# Designing a nanobody against the acyl-coenzyme A thioesterase THEM4

The target, THEM4 from Chloroflexota: MTSTPPDAAGGFGESGIDPTLFEQYCFGCGRHNPIGLHLGFARDGDGDDAGVVAYYTPRREDQGFPEVMHGGLLSLLLDEAMGWAMYADRLFAVTAKMELRYRRPVGVESTLTIRARITRQRGRRIEAEATITDEHGVPLVDANALFIRMSPDAEARALASFRASGAA

The starting nanobody, numbered sequentially rather than by an antibody scheme: EVQLQASGGGLVQPGGSLRLSCAASGIISRFDGVSWYRQAPGKQREVVATITRRGRTNYQDSVEGRFTISRDMAKNTVYLQMNSLKPEDTAVYFCNAELFFGTSKEYWGQGTQVTVSS

Backbone model:
């Protein structure tokens, strides 16, 4: 069984996310960040409730307590996933508030599944949820978050800048 | 090759309404976003409203509550319903369709003039 995150095989505009969007320096998803997590997101599901999914195997460098992934990095995984659920629908927003429930300790070297989706939008307020599960689908961490979508001009500039930094 | 045709502009009095249409020669649902821009004389072009592939909308603050972007998938058309028009809404309005994923590409329609005056 492979624990490799989704890669370029996800395609464009249909079932996957353009892998060139990961060719940048974001700590969560940037392929060029030598100390980053290198999360690869793919689309998860179809229709109005579609979201994103990634797989991640925590490294020993990701520890908080010995053999356990740092809780702060778990929050980063969840925030990154919810951000990509927004990018997957061509929108950009800034995290305003995030609430996490840590259900079980997350061991290093055990492959995680991270899923996120947008649950509601009213104006620029966007609500999203994310989960981390183990290989057997057991819930490990849940999150709910509120994001504020940028104004149309700011959003367009942010998305263009994000894509330009990855296109090099 | 995608062609976009914007229409529906005209002269209206303050407080009036207009509906702009942006008809596409291709399938509108293939775009990641469709936006209305406007440009007033001597001003920079600005984004007025955006609708995404999944139907999520975003509005410039000055038009929120007065303008509504929508689409008709069967007619391959995106609309901008403009209510409570003000003189400062006077501009040439353009529609823009974009592919954000994959090769970044955007398509622009010809402008349609909206004039709000007494």
């Amino acid at each position: 069984m492979t624990s490799t995150p989704p890669d370029a095989a996800g395609g464009f505009g249909e079932s996957g996310i353009d892998p060139t969007l990961f060719e940048q320096y974001c700590f969560g998803c940037g392929r060029h960040n030598p100390i980053g997590l290198h999360l690869g997101f793919a689309r998860d599901g179809d229709g109005d409730d579609a979201g994103v999914v990634a797989y991640y195997t925590p490294r020993r460098e990701d520890q908080g307590f010995p053999e356990v992934m740092h809780g702060g990095l778990l929050s980063l995984l969840l925030d990154e996933a919810m951000g990509w659920a927004m990018y997957a629908d061509r929108l950009f927003a800034v995290t305003a508030k995030m609430e996490l429930r840590y259900r079980r300790p997350v061991g290093v070297e055990s492959t995680l599944t991270i899923r996120a989706r947008i649950t509601r939008q009213r104006g620029r307020r966007i609500e999203a949820e994310a989960t981390i599960t183990d290989e057997h689908g057991v819930p490990l961490v849940d999150a709910n978050a509120l994001f504020i979508r940028m104004s149309p001009d700011a959003e367009a500039r942010a998305l263009a800048s994000f894509r330009a930094s990855g296109a090099a | 090759e995608v062609q976009l045709q914007a229409s529906g502009g005209g002269l209206v009095q303050p407080g009036g309404s207009l509906r702009l249409s942006c008809a596409a020669s291709g399938i509108i649902s293939r775009f990641d976003g469709v936006s209305w821009y406007r440009q007033a004389p001597g001003k920079q072009r600005e984004v007025v409203a955006t609708i995404t592939r999944r139907g999520r909308t975003n509005y410039q603050d000055s038009v929120e509550g007065r303008f509504t972007i929508s689409r008709d998938m069967a007619k391959n058309t995106v609309y901008l319903q403009m209510n409570s028009l003000k003189p400062e809404d006077t501009a040439v309005y353009f529609c823009n369709a974009e592919l954000f994923f994959g090769t970044s590409k955007e398509y622009w329609g010809q402008g349609t003039q909206v004039t709000v005056s007494s």

All structures and binding outcomes here are computed, and none has been measured.

## CDR loops around the target's D89 and R90

The binder's R54 hydrogen-bonds to the target's G47 and D89, and E98 forms a salt bridge with target R90. Binder L99 has no steady partner, while F100 packs against target L21, R90, L159, F162 and R163. Might the R54K, E98D, L99S, F100I variant be expected to bind more poorly?

No; it should bind better, and it becomes the running best. K54 forms a salt bridge with target D89, D98 keeps the bridge to R90, the S99 backbone hydrogen-bonds to R163, and I100 packs on F12, L21 and L159. The added charge pair may help, but no mutation can be credited alone.

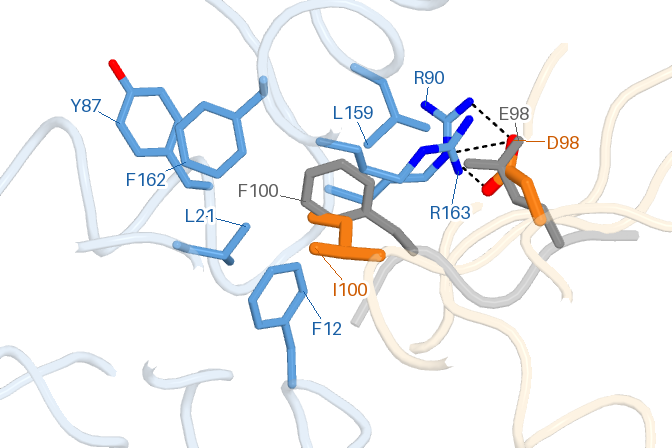
F100I and E98D near target L21, R90, L159 and R163, with old side chains gray, new ones orange and target residues blue. Throughout, dashed lines are the polar contacts of just the one model drawn; only those that persist from model to model count as bonds in the text.

Binder G33 grazes the target's R90, and T52 packs against it. Suppose G33P and T52P go in: what happens to predicted binding?

It falls sharply, and no reliable pose emerges. Proline restricts the backbone and lacks an amide hydrogen, so either loop may be distorted.

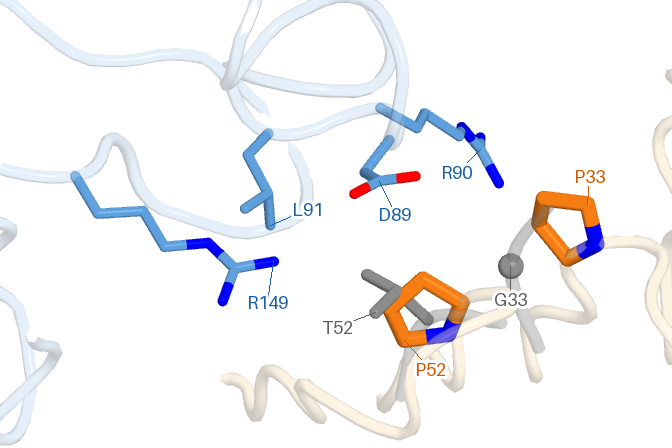
T52P and G33P near target D89, R90 and L91.

Binder D32, G33 and T52 all lie against target R90, and the T57 backbone hydrogen-bonds to target R149. True or false: the D32G, G33E, T52V, T57S variant is predicted to bind less tightly than the running best.

True, and by a wide margin. With no trustworthy pose, contacts cannot explain why.

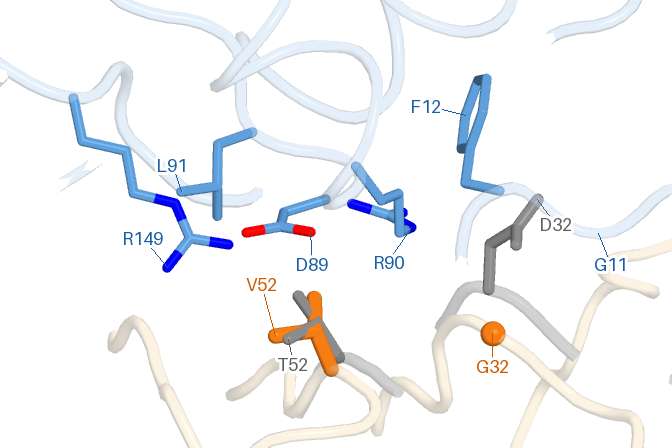
T52V and D32G near target D89 and R90, with the variant laid onto the earlier pose.

Binder N58 hydrogen-bonds to the target's R124, E155 and M150 backbone, and packs on R149 and P152. Take N58Y with D32E and G33H, beside target R90, and T57S, beside target R149: keep or toss?

Toss; predicted binding worsens greatly, and the pose is uncertain. Tyrosine probably cannot reproduce asparagine's compact hydrogen-bond network, though the other mutations may contribute.

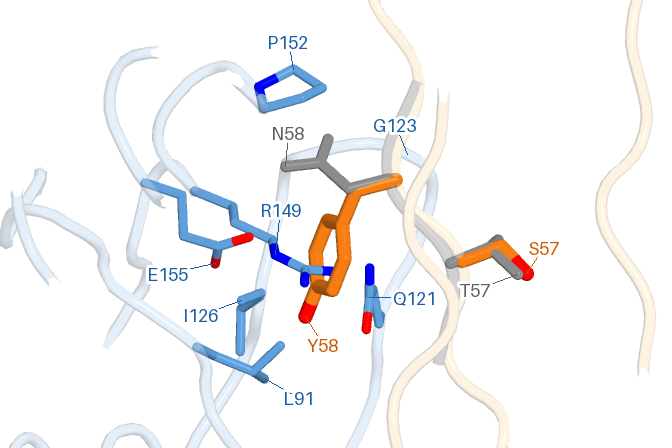
N58Y and T57S near target R149, P152 and E155, with the variant laid onto the earlier pose.

## CDR2 and the neighboring loops

Binder R56 forms a salt bridge with target D89 and packs on L91, I118 and Q121. Is R56S harmful or helpful to the modelled complex?

Helpful, so it joins the running best. S56 hydrogen-bonds to target Q121 and R149, and binder S104 gains hydrogen bonds to target D18. A small, neutral hydroxyl plausibly suits a spot beside the positive R149, and binder K54 still pairs with D89.

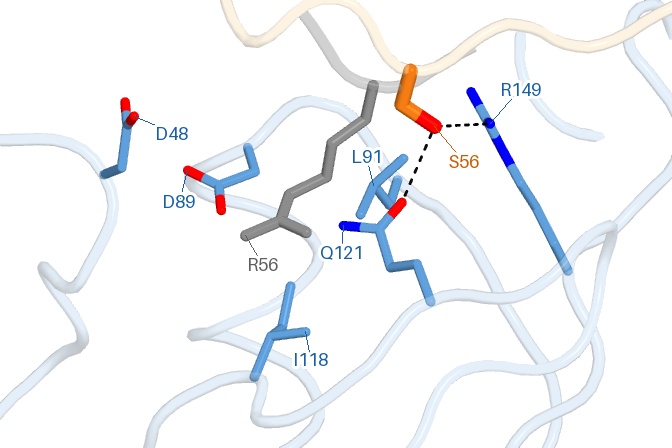
R56S near target D89, Q121 and R149.

Binder T52 now only brushes target D89, R90, L91 and R149, while I100 rests on target L159. Might the T52Y, I100W variant be expected to bind more poorly?

Yes, much poorer binding is expected. Y52 packs on target R90 and L91 and hydrogen-bonds to E155, while W100 reaches L21, R90, F92, L159 and F162. However, binder N58 loses its own bond to E155. The bulky rings may add contact at the expense of a better polar fit.

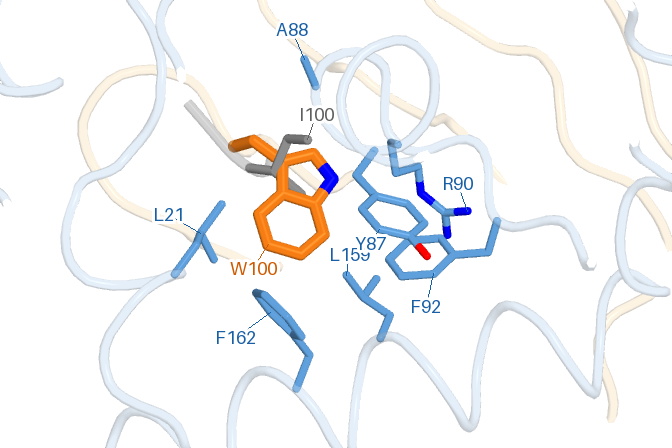
I100W among target L21, F92, L159 and F162.

Binder N58 bonds to target R124, M150 and E155, and the Y59 backbone also bonds to R124. What happens to predicted binding with N58K and Y59L?

It drops steeply, leaving no dependable pose. Lysine's side chain cannot both donate and accept hydrogen bonds as asparagine's does, which may matter here.

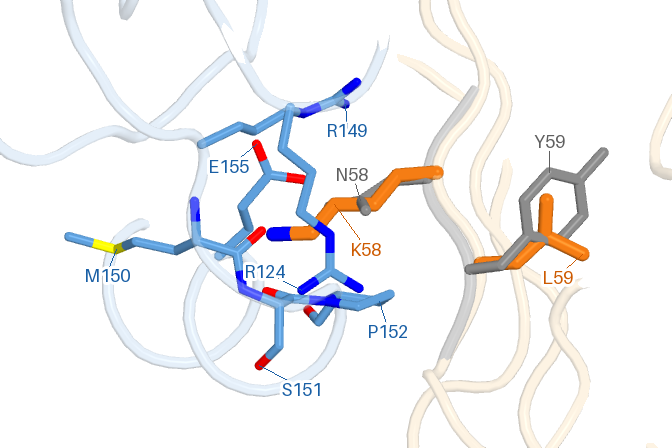
N58K and Y59L near target R124, M150 and E155, with the variant laid onto the earlier pose.

## Contacts with the target's R90 and R163

Binder D32 packs on target R90. True or false: the D32N variant should bind less tightly than the running best.

False; predicted binding is roughly equal, and D32 stays. N32 packs on R90 too, suggesting that the negative charge is dispensable at this stage.

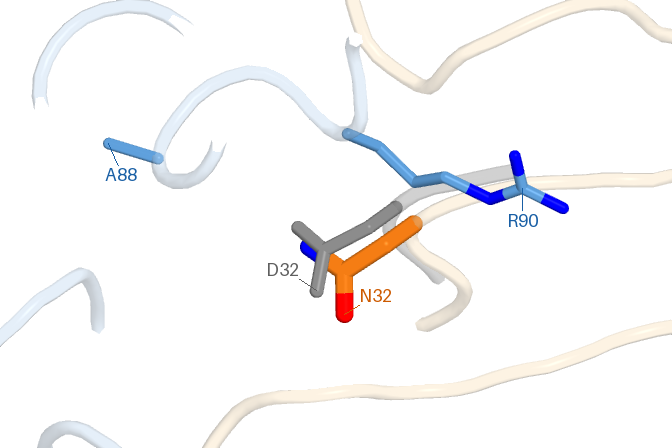
D32N beside target A88 and R90.

Binder K54 and D98 form salt bridges with target D89 and R90, respectively. The binder's T57 backbone bonds to target R149, and I100 touches target L159. K54R, T57L, D98E and I100F: keep or toss?

Toss; predicted binding is far worse. L57 keeps the backbone bond, E98 bridges target R90 and R163, and F100 packs on L21, A88, R90 and L159. R54 loses the salt bridge to target D89, a possible cost, but the contacts do not fully explain so large a drop.

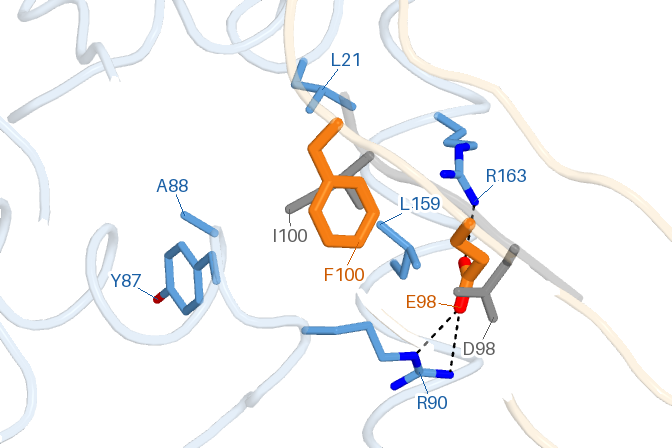
I100F and D98E near target L21, R90, L159 and R163.

The binder's S99 backbone hydrogen-bonds to target R163, which K105 only skims. Are S99M and K105R harmful or helpful?

Neither; the prediction is roughly neutral, and the running best stands. Both new residues bond to R163 through their backbones, which may be why the side chains matter little.

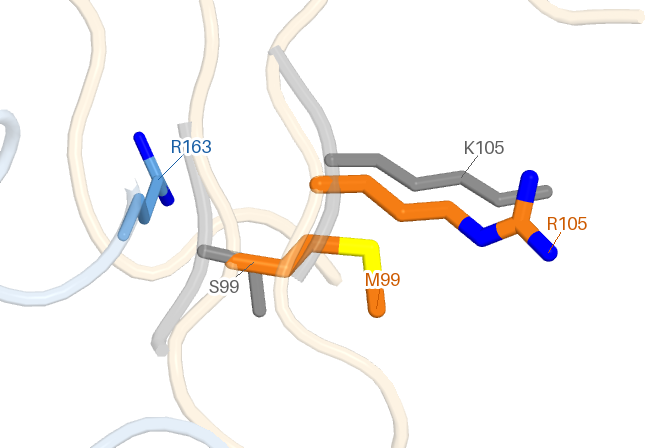
S99M and K105R beside target R163.

## The CDR3 tip and nearby positions

Binder T50 lightly touches target R90 and P152, while F101 packs on target G16, I17, R43 and A88. Might the T50L, F101G variant be expected to bind more poorly?

No; it should bind better, and both mutations are carried forward. L50 packs on target R90, and G101 makes only glancing contacts. Binder D32 gains a salt bridge to target R43, and D98 now packs on R90. Removing the ring may let the loops settle, although leucine's packing could equally be responsible.

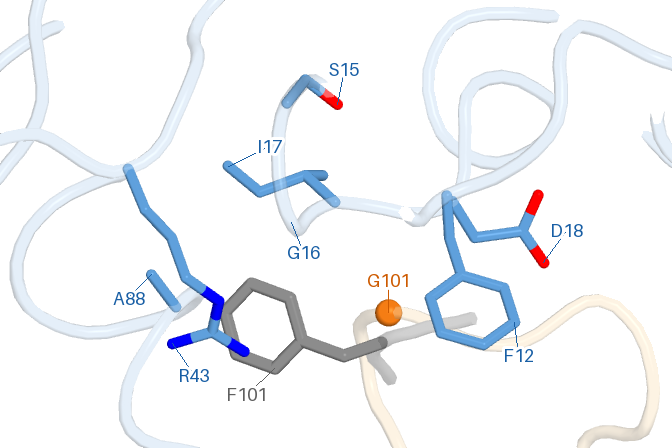
F101G near target G16, I17, R43 and A88.

Binder S56 hydrogen-bonds to target Q121 and R149. Binder S35, Y59 and G101 just graze the target, at R90, P152 and around I17, respectively. What happens to predicted binding with S35I, S56G, Y59W and G101F?

It decreases greatly, with no credible pose. Glycine removes the hydroxyl at 56 while three other positions grow, so lost bonds and crowding are both plausible.

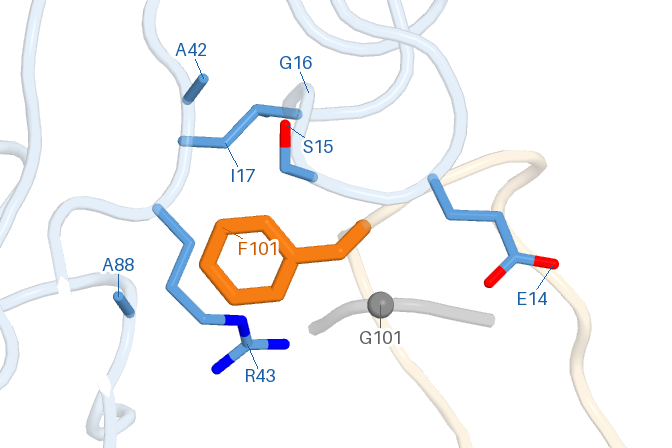
G101F near target G16, I17, R43 and A88.

Binder G101 sits loosely by target I17 and D18, and E106 forms a salt bridge with target R163. True or false: the G101A, E106L variant should bind less tightly than the running best.

True, weaker binding is predicted. A101 packs on target D18, but L106 has no lasting contact. The lost salt bridge is a likely cost, though alanine may also constrain the loop.

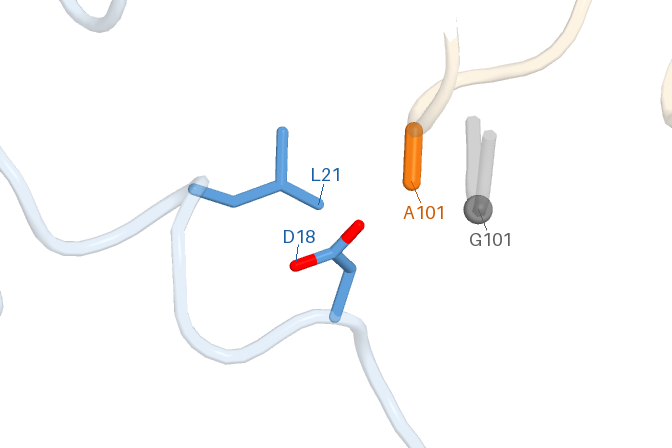
G101A near target D18 and L21, with the old binder laid onto the new pose.

Binder D32, L50, D98 and I100 all pack on target R90. D32 and D98 also form salt bridges with target R43 and R90, respectively, and I100 touches target D18, L21 and L159. D32T, L50F, D98E and I100L: keep or toss?

Toss; predicted binding worsens severely, and no pose is convincing. Reshaping four neighbors of R90 at once probably spoils the fit around it.

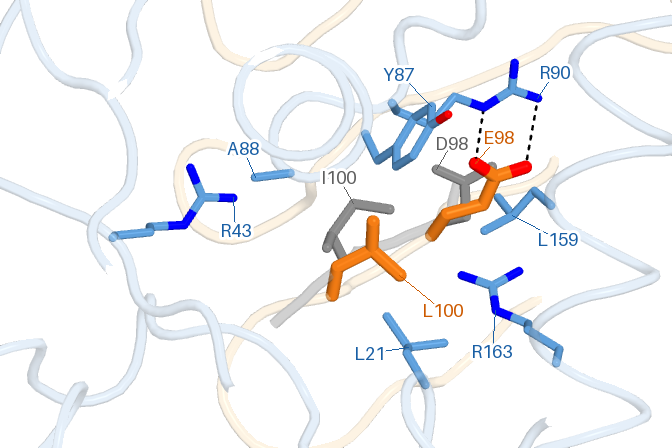
I100L and D98E near target L21, R90 and L159.

Binder I100 packs on target L21, R90 and L159 and shares a backbone hydrogen bond with D18, while G101 makes little contact. Are I100F and G101F harmful or helpful?

Harmful, by prediction. F100 packs on target L21, Y87, F92, L159 and F162, and F101 on I17, R43, W84, Y87 and A88. Yet the backbone bond to D18 disappears, as does binder D32's bridge to target R43. The rings appear to displace useful polar contacts.

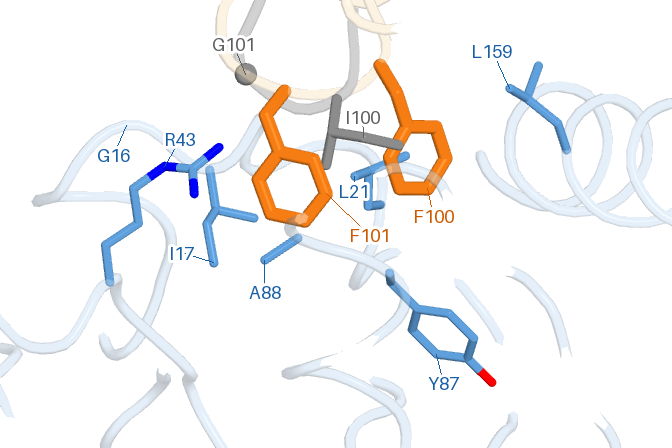
I100F and G101F near target I17, L21, Y87 and L159.

## CDR2 beside the target's M150 and E155

Binder N58 hydrogen-bonds to target M150 and E155 and packs on R149 and P152, while G101 lies near target D18. Might the N58R, G101D variant be expected to bind more poorly?

Yes, far poorer binding is expected, with no reliable pose. Each new charge could meet a like one: R58 at target R149, and D101 at target D18.

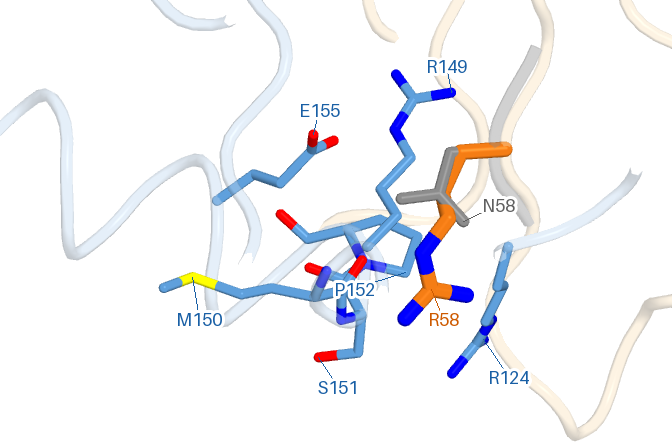
N58R near target R149, M150 and E155, with the variant laid onto the earlier pose.

Binder T52 packs on target R90, and N58 bonds to target M150 and E155. What happens to predicted binding with T52D and N58D?

It falls a long way, and the pose is again uncertain. Aspartate resembles asparagine in shape, but its side chain cannot donate hydrogen bonds and may repel target E155. The effect of T52D cannot be separated out.

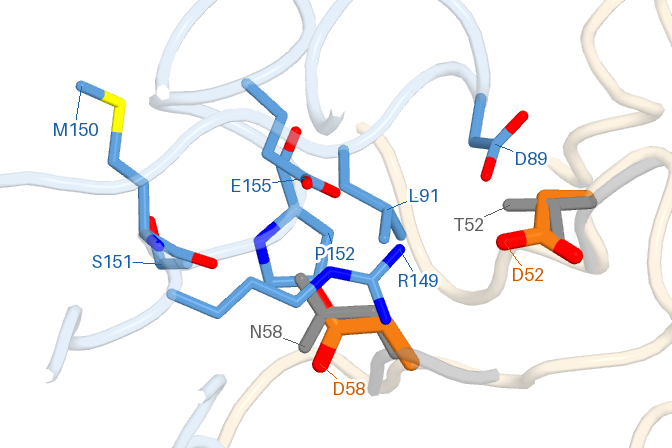
N58D and T52D near target D89, M150 and E155, with the variant laid onto the earlier pose.

## What this target wants from a binder

The overall best carries T50L, R54K, R56S, E98D, L99S, F100I and F101G. It has a confidently modelled interface and is predicted to bind far better than the start.

Its sequence: EVQLQASGGGLVQPGGSLRLSCAASGIISRFDGVSWYRQAPGKQREVVALITRKGSTNYQDSVEGRFTISRDMAKNTVYLQMNSLKPEDTAVYFCNADSIGGTSKEYWGQGTQVTVSS

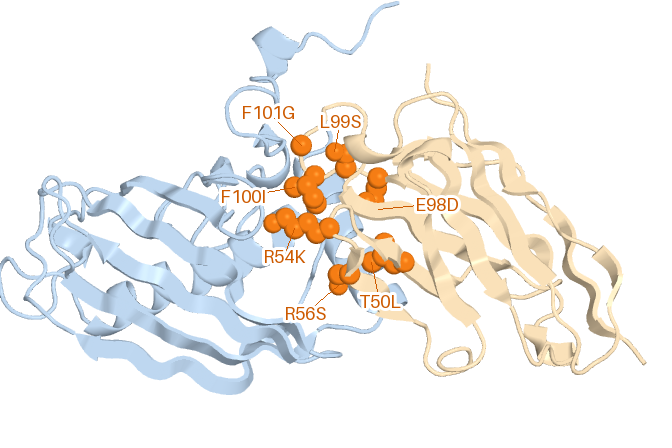
The whole final complex, with the target pale blue, the binder pale orange and side chains that differ from the start as orange spheres.

The predictions favor surrounding the target's R90 with modest side chains: binder D98 for a salt bridge, and D32, L50, T52 and I100 for packing. Binder D32, K54 and E106 pair with the opposite charges of target R43, D89 and R163, respectively, and framework V47 rests on target P152 and D153.

In CDR2, they favor small polar residues: S56 for target Q121 and R149, and N58 for M150 and E155. In CDR3, they favor a branched aliphatic I100 against target L21 and L159, followed by glycine. Binder positions 99 and 105 bond through the backbone and seem tolerant.

The predictions disfavor aromatic rings at 100 and 101, and every variant replacing G33, T52 or N58 fares far worse. These cautions come from combined mutations, so R56S remains the only gain traced to a single step at a single position.